Interviewer: What surface does this nanobody cover on its target, an ASCH domain-containing protein from the Patescibacteria group?

The target sequence is: MGEIITYKSSPISKYCQMKFGDGDRILISVARSGIKIVKLKWAGLVPSETIFQISTADLFSDNYKFARGRLTERSFALDMLDVFKEIFLKLDSLNEVKEELNLIFVK

The starting nanobody is: QVQLQESGGGLVQAGGSLRLSCAASGNIDLILIMGWYRQAPGKEREFVAGILGSTTHDADSVKGRFTISRDNAKNTVYLQMNSLKPEDTAVYYCAATDVMNDRKYWGQGTQVTVSS

In silico complex, binder last:
């Protein structure tokens, strides 16, 4: 099970730090400019690997289909953090997060 | 552009305390990680402490003596330095990380000198 370490929300950006049973940590960052998910090191404070990144322009330039839901509105980019949070809470590892992201964003 | 302004450095006796401040300004919406590094003469810059939301991490060499904290309303990060030792003498740098854009910003540094 994923565990939420930090979650913060504002009108212009959201982020969430999560930890998994294998000890890996990720930081999910969502802003009007896009979405970025990175692996964190040094007790979760140093970005080390980009797991996923997409600009808002790219996200809405083609049809996208969530395997577990549907994104439909530009303002929902900020709400994507809550979607990722709910999905990743059910996962056990960073590898499962990577696999799930490939299922969510099929072009 | 992000600007970082450090303050609070100075000369202090061993066993004393200092509080460093780092105020961030500019396009700070995406600055999620802030922290402190230090560099003594002839040595590489080393991590001291970092903060991301409520999560903090301290280097082993300062654990129990230094405390990092953040005032989100002022976009300012603090380093409370207690029980200072001569080996803590260094230039202390504030750092801020823009994870979205893969950018790290540095302040100009503030000198901390701990005398015996």
């Amino acid at each position: 099970m994923g565990e939420i370490i930090t979650y913060k929300s504002s009108p212009i950006s959201k982020y969430c730090q999560m930890k998994f049973g294998d000890g890996d940590r990720i930081l999910i960052s969502v802003a009007r400019s896009g979405i970025k998910i990175v692996k964190l090191k040094w007790a979760g404070l140093v970005p080390s690997e980009t797991i996923f990144q997409i600009s808002t322009a790219d996200l809405f330039s083609d049809n996208y289909k969530f395997a577990r839901g549907r994104l439909t509105e530009r303002s929902f980019a900020l709400d994507m953090l809550d979607v990722f949070k709910e999905i990743f809470l059910k996962l056990d590892s960073l590898n499962e997060v990577k696999e799930e992201l490939n299922l969510i964003f099929v072009k | 552009q992000v600007q970082l302004q450090e303050s609070g450095g100075g000369l202090v006796q061993a066993g004393g305390s200092l509080r460093l401040s780092c105020a961030a300004s500019g396009n700070i919406d995406l600055i999620l990680i802030m922290g402190w590094y230090r560099q003594a003469p002839g040595k590489e810059r080393e991590f001291v402490a970092g903060i991301l939301g409520s999560t903090t991490h301290d280097a082993d060499s300062v654990k129990g003596r230094f405390t990092i904290s953040r005032d989100n309303a002022k976009n300012t990060v603090y380093l409370q330095m207690n029980s200072l030792k001569p080996e803590d003498t260094a230039v202390y740098y504030c750092a801020a990380t823009d994870v979205m854009n893969d950018r790290k910003y540095w302040g100009q540094g503030t000198q901390v000198t701990v005398s015996s």

Designer: It covers a face of beta strands, including target Y15, L27 and K36, and a largely hydrophobic loop carrying W42 and L45. The structures are computed, so every effect on binding is a prediction rather than a measurement. Numbering runs sequentially along each chain, not by an antibody scheme. Each trial edits the best design so far, the parent sequence.

Interviewer: True or false: L30F with T55R would cost the binder some binding.

Designer: True; the predicted loss is large. In the parent, L30 in CDR1 grazes target A31, and T55 in CDR2 hydrogen-bonds to target T6 and Q17. The variant has no reliable placement. Arginine might be repelled by nearby target R25, but either edit could be responsible.

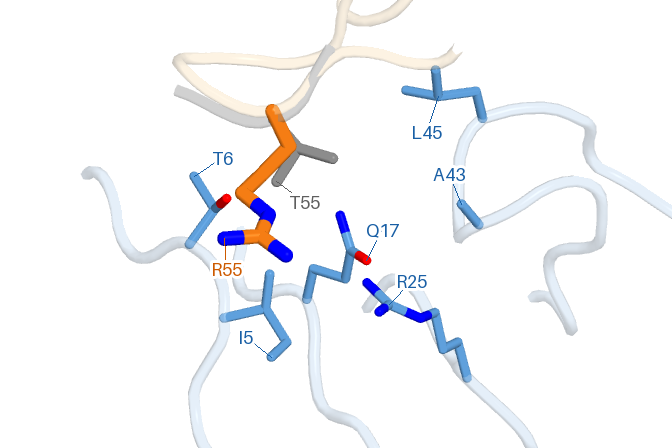
T55R near target T6, Q17 and R25, with the old side chain gray, the new one orange and target residues blue. These views use one predicted model apiece and draw its polar contacts as dashes; the text counts only contacts that most of the models share.

Interviewer: Is the binder improved by L30M?

Designer: It appears not; predicted binding hardly changes. Methionine rests against target A31, which leucine only brushes, while binder M100 loses contact with target I35. The parent stays.

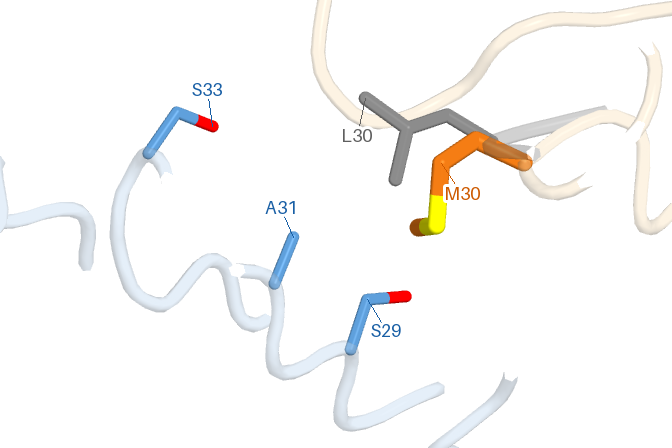
L30M beside target S29, A31 and S33.

Interviewer: Is binding diminished by I33T with G53F?

Designer: Yes, sharply, in the prediction. Binder I33 lies against target L45 and P47, and G53 skims target T6 and Y15. The variant cannot be placed with confidence, so lost hydrophobic contact and added bulk are only possible explanations.

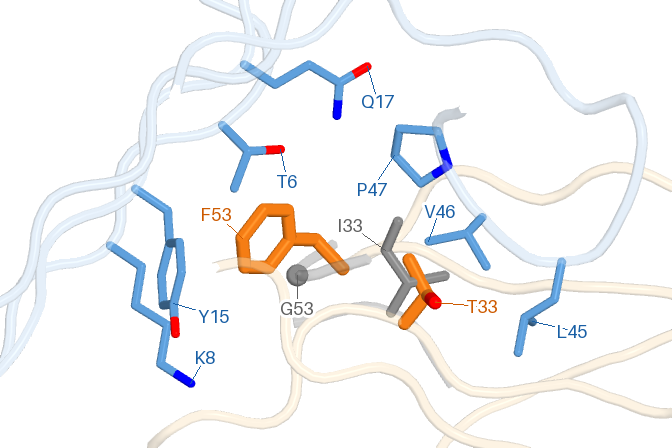
G53F and I33T with target T6, Y15, L45 and P47.

Interviewer: How does T97K stack up against the parent sequence?

Designer: Far behind on predicted binding. T97 in CDR3 sits just within reach of target P47, and with lysine no convincing complex emerges. A long, charged side chain probably fits poorly beside that hydrophobic loop.

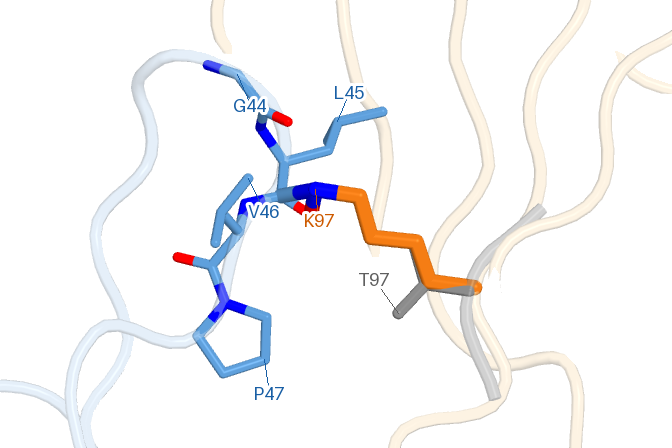
T97K near target L45, V46 and P47.

Interviewer: True or false: L30V with D102F would weaken binding.

Designer: True; a large loss is predicted, and the binder's position becomes uncertain. L30 has little contact to lose, whereas phenylalanine cannot replace the salt bridge from binder D102 to target K36. That makes D102F the likelier cause, though the trial doesn't isolate it.

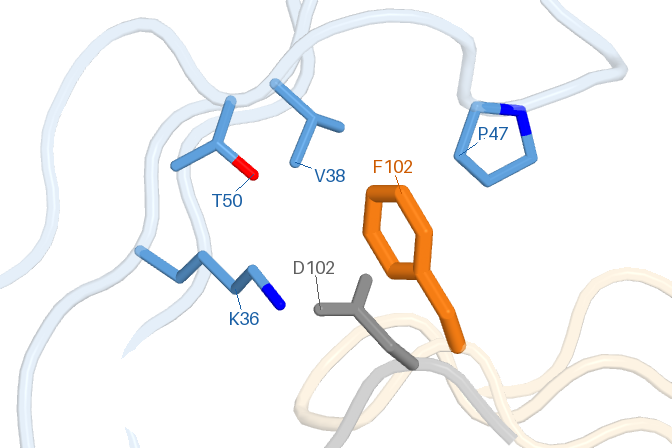
D102F near target K36, V38 and P47.

Interviewer: Do L30N and G50K improve the binder?

Designer: It appears not; computed binding is far worse. In the parent, these positions lightly touch target A31 and L45, respectively. The variant yields no dependable arrangement, so its contacts can't explain the drop.

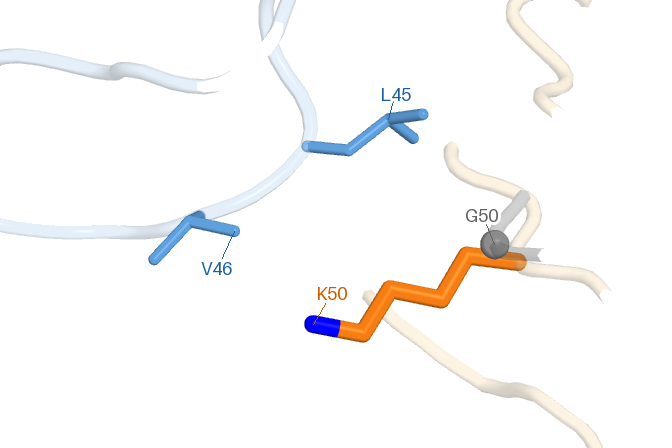
G50K beside target L45 and V46.

Interviewer: Is binding diminished in the L32N variant?

Designer: No, it is predicted to be enhanced, and L32N enters the parent sequence. Asparagine in CDR1 lies against target Y15 and L27 just as leucine does, while binder L52 gains contact with target Q17. A smaller, polar residue may let the neighbouring CDR2 settle closer.

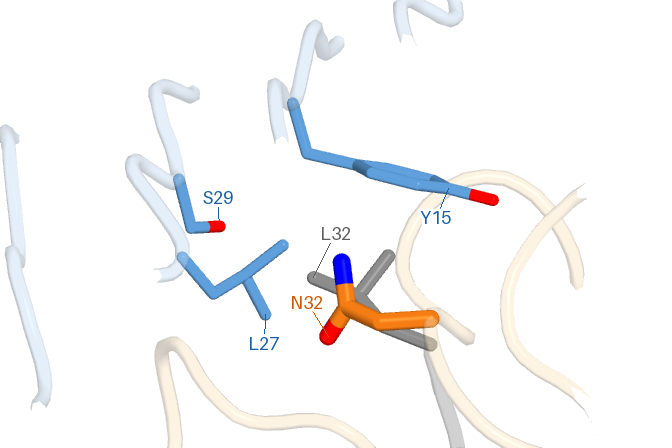
L32N with target Y15, L27 and S29.

Interviewer: How does H57K compare with that parent?

Designer: Roughly level in predicted binding, so it isn't kept. Lysine in CDR2 still meets target W42 and L45, but gives up histidine's hydrogen bond to W42 and its contact with A43. Those seem dispensable here.

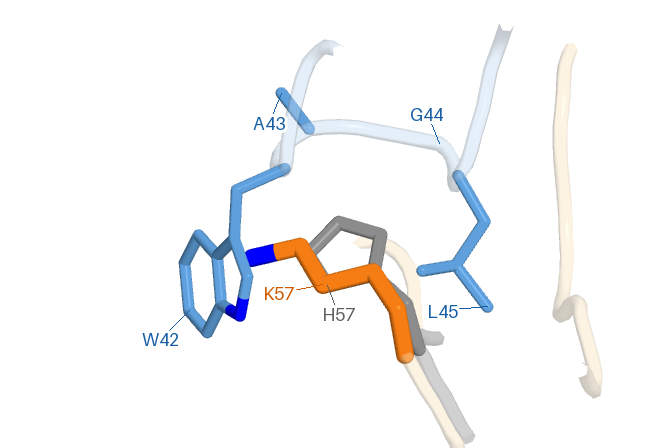
H57K beside target W42, A43 and L45.

Interviewer: True or false: T55D with K104L would cost some binding.

Designer: False; the binder is predicted to gain, and both edits carry forward. Position 55 keeps its hydrogen bond to target Q17, trades contact with W42 for I5, and adds a salt bridge to R25. L104 brushes target L45 and V46, where lysine has no lasting contact. Binder I33 also reaches target W42, and framework Y37 nestles against target L45 and bonds to its backbone, though binder H57 and M100 lose target A43 and A31, respectively. Charge pairing plausibly helps, but neither edit can take sole credit.

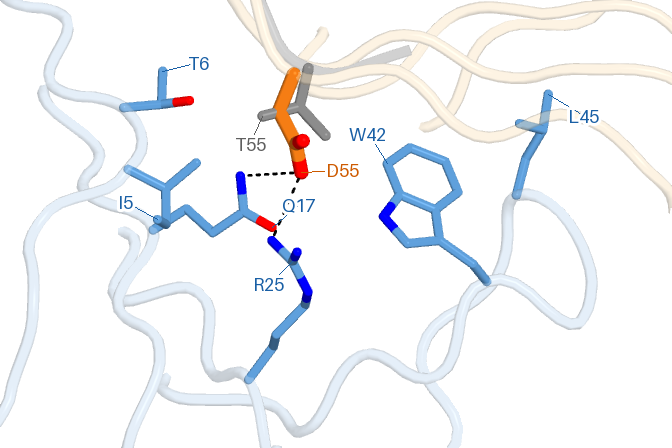
T55D among target I5, Q17, R25 and W42.

Interviewer: Is the binder improved by N32F with H57I?

Designer: It appears not; modelled binding worsens. F32 keeps target Y15 but exchanges L27 for S13, and I57 leaves target W42 for A43 and L45. Binder I33 loses W42 too, and framework Y37 lets go of target L45. The hold on that loop may suffer, through either edit.

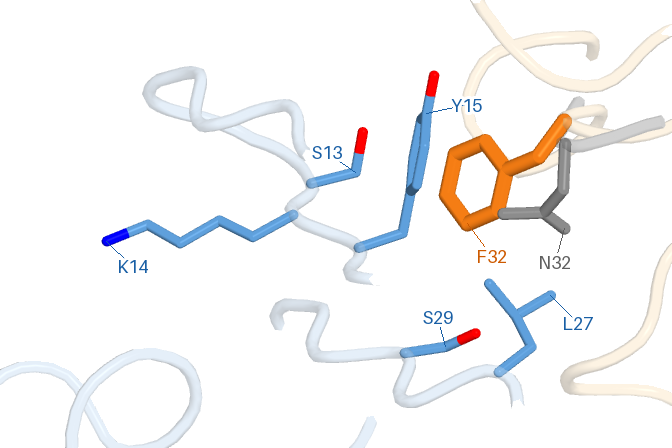
N32F near target S13, Y15 and L27.

Interviewer: Does L52D diminish binding?

Designer: Yes, according to the prediction. Binder L52 nestles among target T6, Y15, Q17, L27 and W42. Aspartate hydrogen-bonds to Y15 and Q17 but loses T6 and L27, and binder D55 switches its hydrogen bond from target Q17 to W42. The new bonds probably don't repay putting a charge in a partly hydrophobic patch.

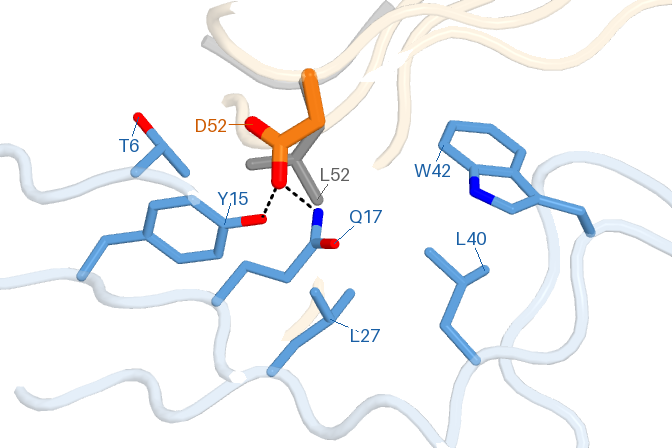
L52D among target Y15, Q17, L27 and W42.

Interviewer: Where does I33F with G35V stand against the parent sequence?

Designer: Far behind in computed binding. F33 keeps target W42 but leaves L45 for L40, P47 and S48, and position 35 shifts its faint contact from target L45 to P47. Framework contacts rearrange, with binder F47 moving from target G44 and L45 to W42, and binder D29 loses target I12. The combined bulk may push the binder out of register.

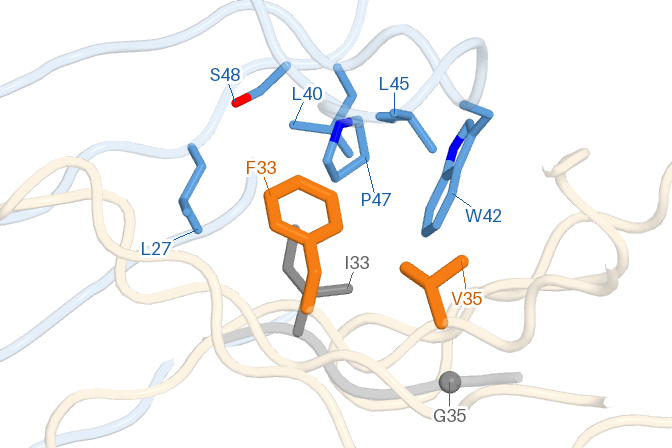
I33F and G35V with target L40, W42, L45 and P47.

Interviewer: True or false: G50R with L52I would sacrifice some binding.

Designer: False; predicted binding improves, and both join the parent sequence. Where glycine hardly reaches the target loop, R50 hydrogen-bonds to the backbone of K41 and G44 and lies along L45. I52 only skims the patch that leucine fills. Binder G53 gains a backbone hydrogen bond to target Y15, and H57 one to the backbone of target W42, while binder I33 and V99 lose target W42 and P47, respectively. Arginine suits backbone carbonyls, though the edits aren't separated. The earlier lysine came with a different partner edit and parent, so the two aren't directly comparable.

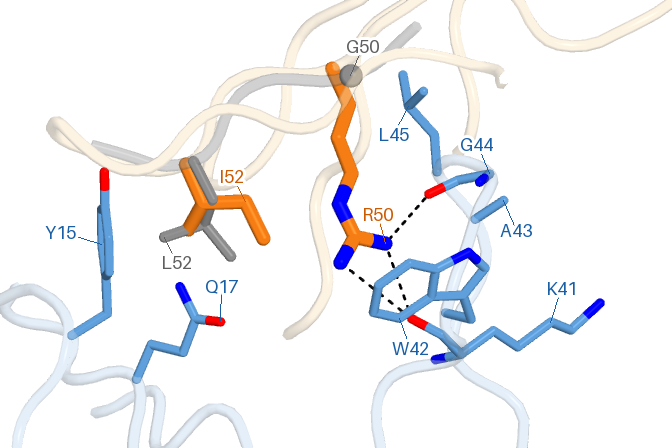
L52I and G50R with target Y15, K41, G44 and L45.

Interviewer: Is the binder any better with T97V and M100L?

Designer: Apparently not; predicted binding is about the same, and the parent stands. V97 replaces a hydrogen bond to the backbone of target L45 with packing against that residue. L100 keeps target I35 and K36 and adds A31, but drops S29, V30 and G34. Gains elsewhere, such as binder I33 meeting target L27, may compensate.

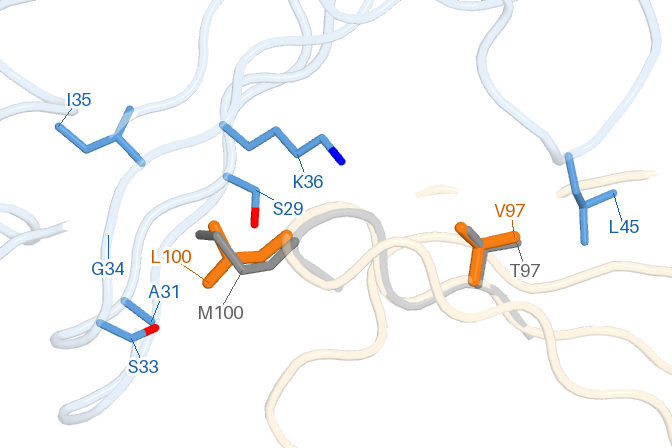
M100L and T97V with target A31, I35, K36 and L45.

Interviewer: Is binding diminished in the D29G variant?

Designer: No, it is expected to be essentially undiminished, though the edit isn't adopted. Glycine loses aspartate's contact with target I12 but keeps the backbone hydrogen bond to S13, suggesting that this side chain adds little.

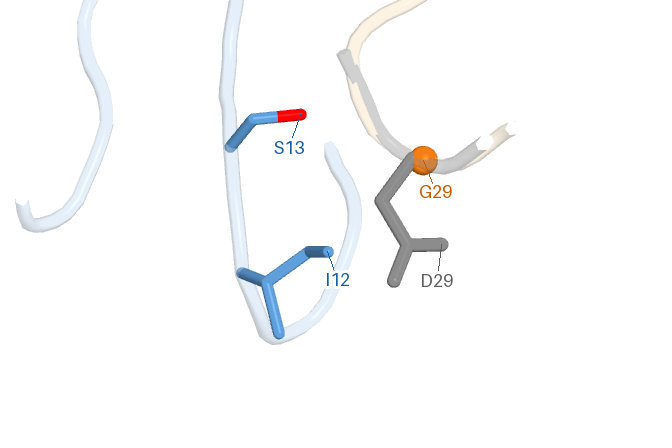
D29G beside target I12 and S13.

Interviewer: How does I33L with D102E stack up?

Designer: Roughly level in modelled binding, so the parent remains. L33 still touches target L45, and E102 keeps the salt bridge to target K36. Binder V99 trades its backbone bond to K36 for packing, and binder R50 slips off L45. Conserving each side chain's chemistry seems sufficient.

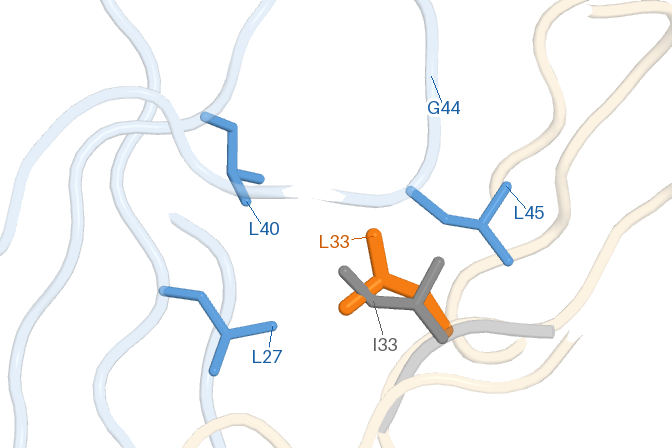
I33L near target L27, L40 and L45.

Interviewer: Which design comes out best overall?

Designer: The one carrying L32N, G50R, L52I, T55D and K104L, which is predicted to bind far better than the start.

Its sequence is: QVQLQESGGGLVQAGGSLRLSCAASGNIDLINIMGWYRQAPGKEREFVARIIGSDTHDADSVKGRFTISRDNAKNTVYLQMNSLKPEDTAVYYCAATDVMNDRLYWGQGTQVTVSS

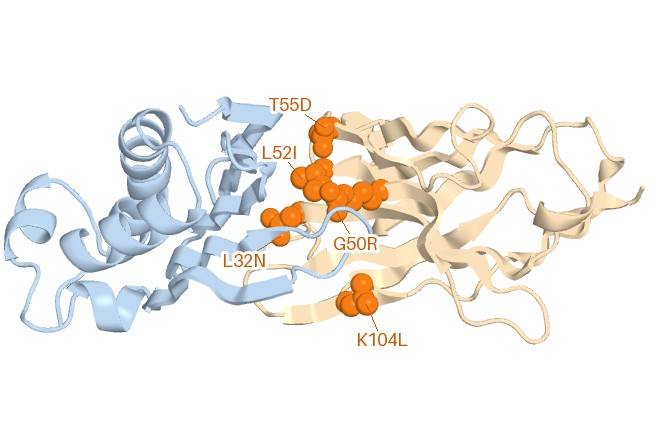
The whole final complex, with the target pale blue, the binder pale orange and side chains that differ from the start as orange spheres.

Interviewer: What does this target want from a binder?

Designer: On the strands, the predictions favor acidic residues at binder 55 and 102, facing target R25 and K36. They favor asparagine at binder 32 against target Y15 and L27, the only gain traced to a single edit, and aliphatic side chains at binder 52, 99 and 100.

Around the target's W42 to L45 loop, they favor hydrophobic contact from binder I33 and F47, together with hydrogen bonds to the loop's backbone from binder Y37, R50, H57 and T97, although 57 and 97 tolerate some change.

They disfavor aspartate at binder 52 and lysine at 97. Less certainly, because those edits come in pairs, they also disfavor arginine at 55, losing the acid at 102, and phenylalanine at 32, 33 or 53.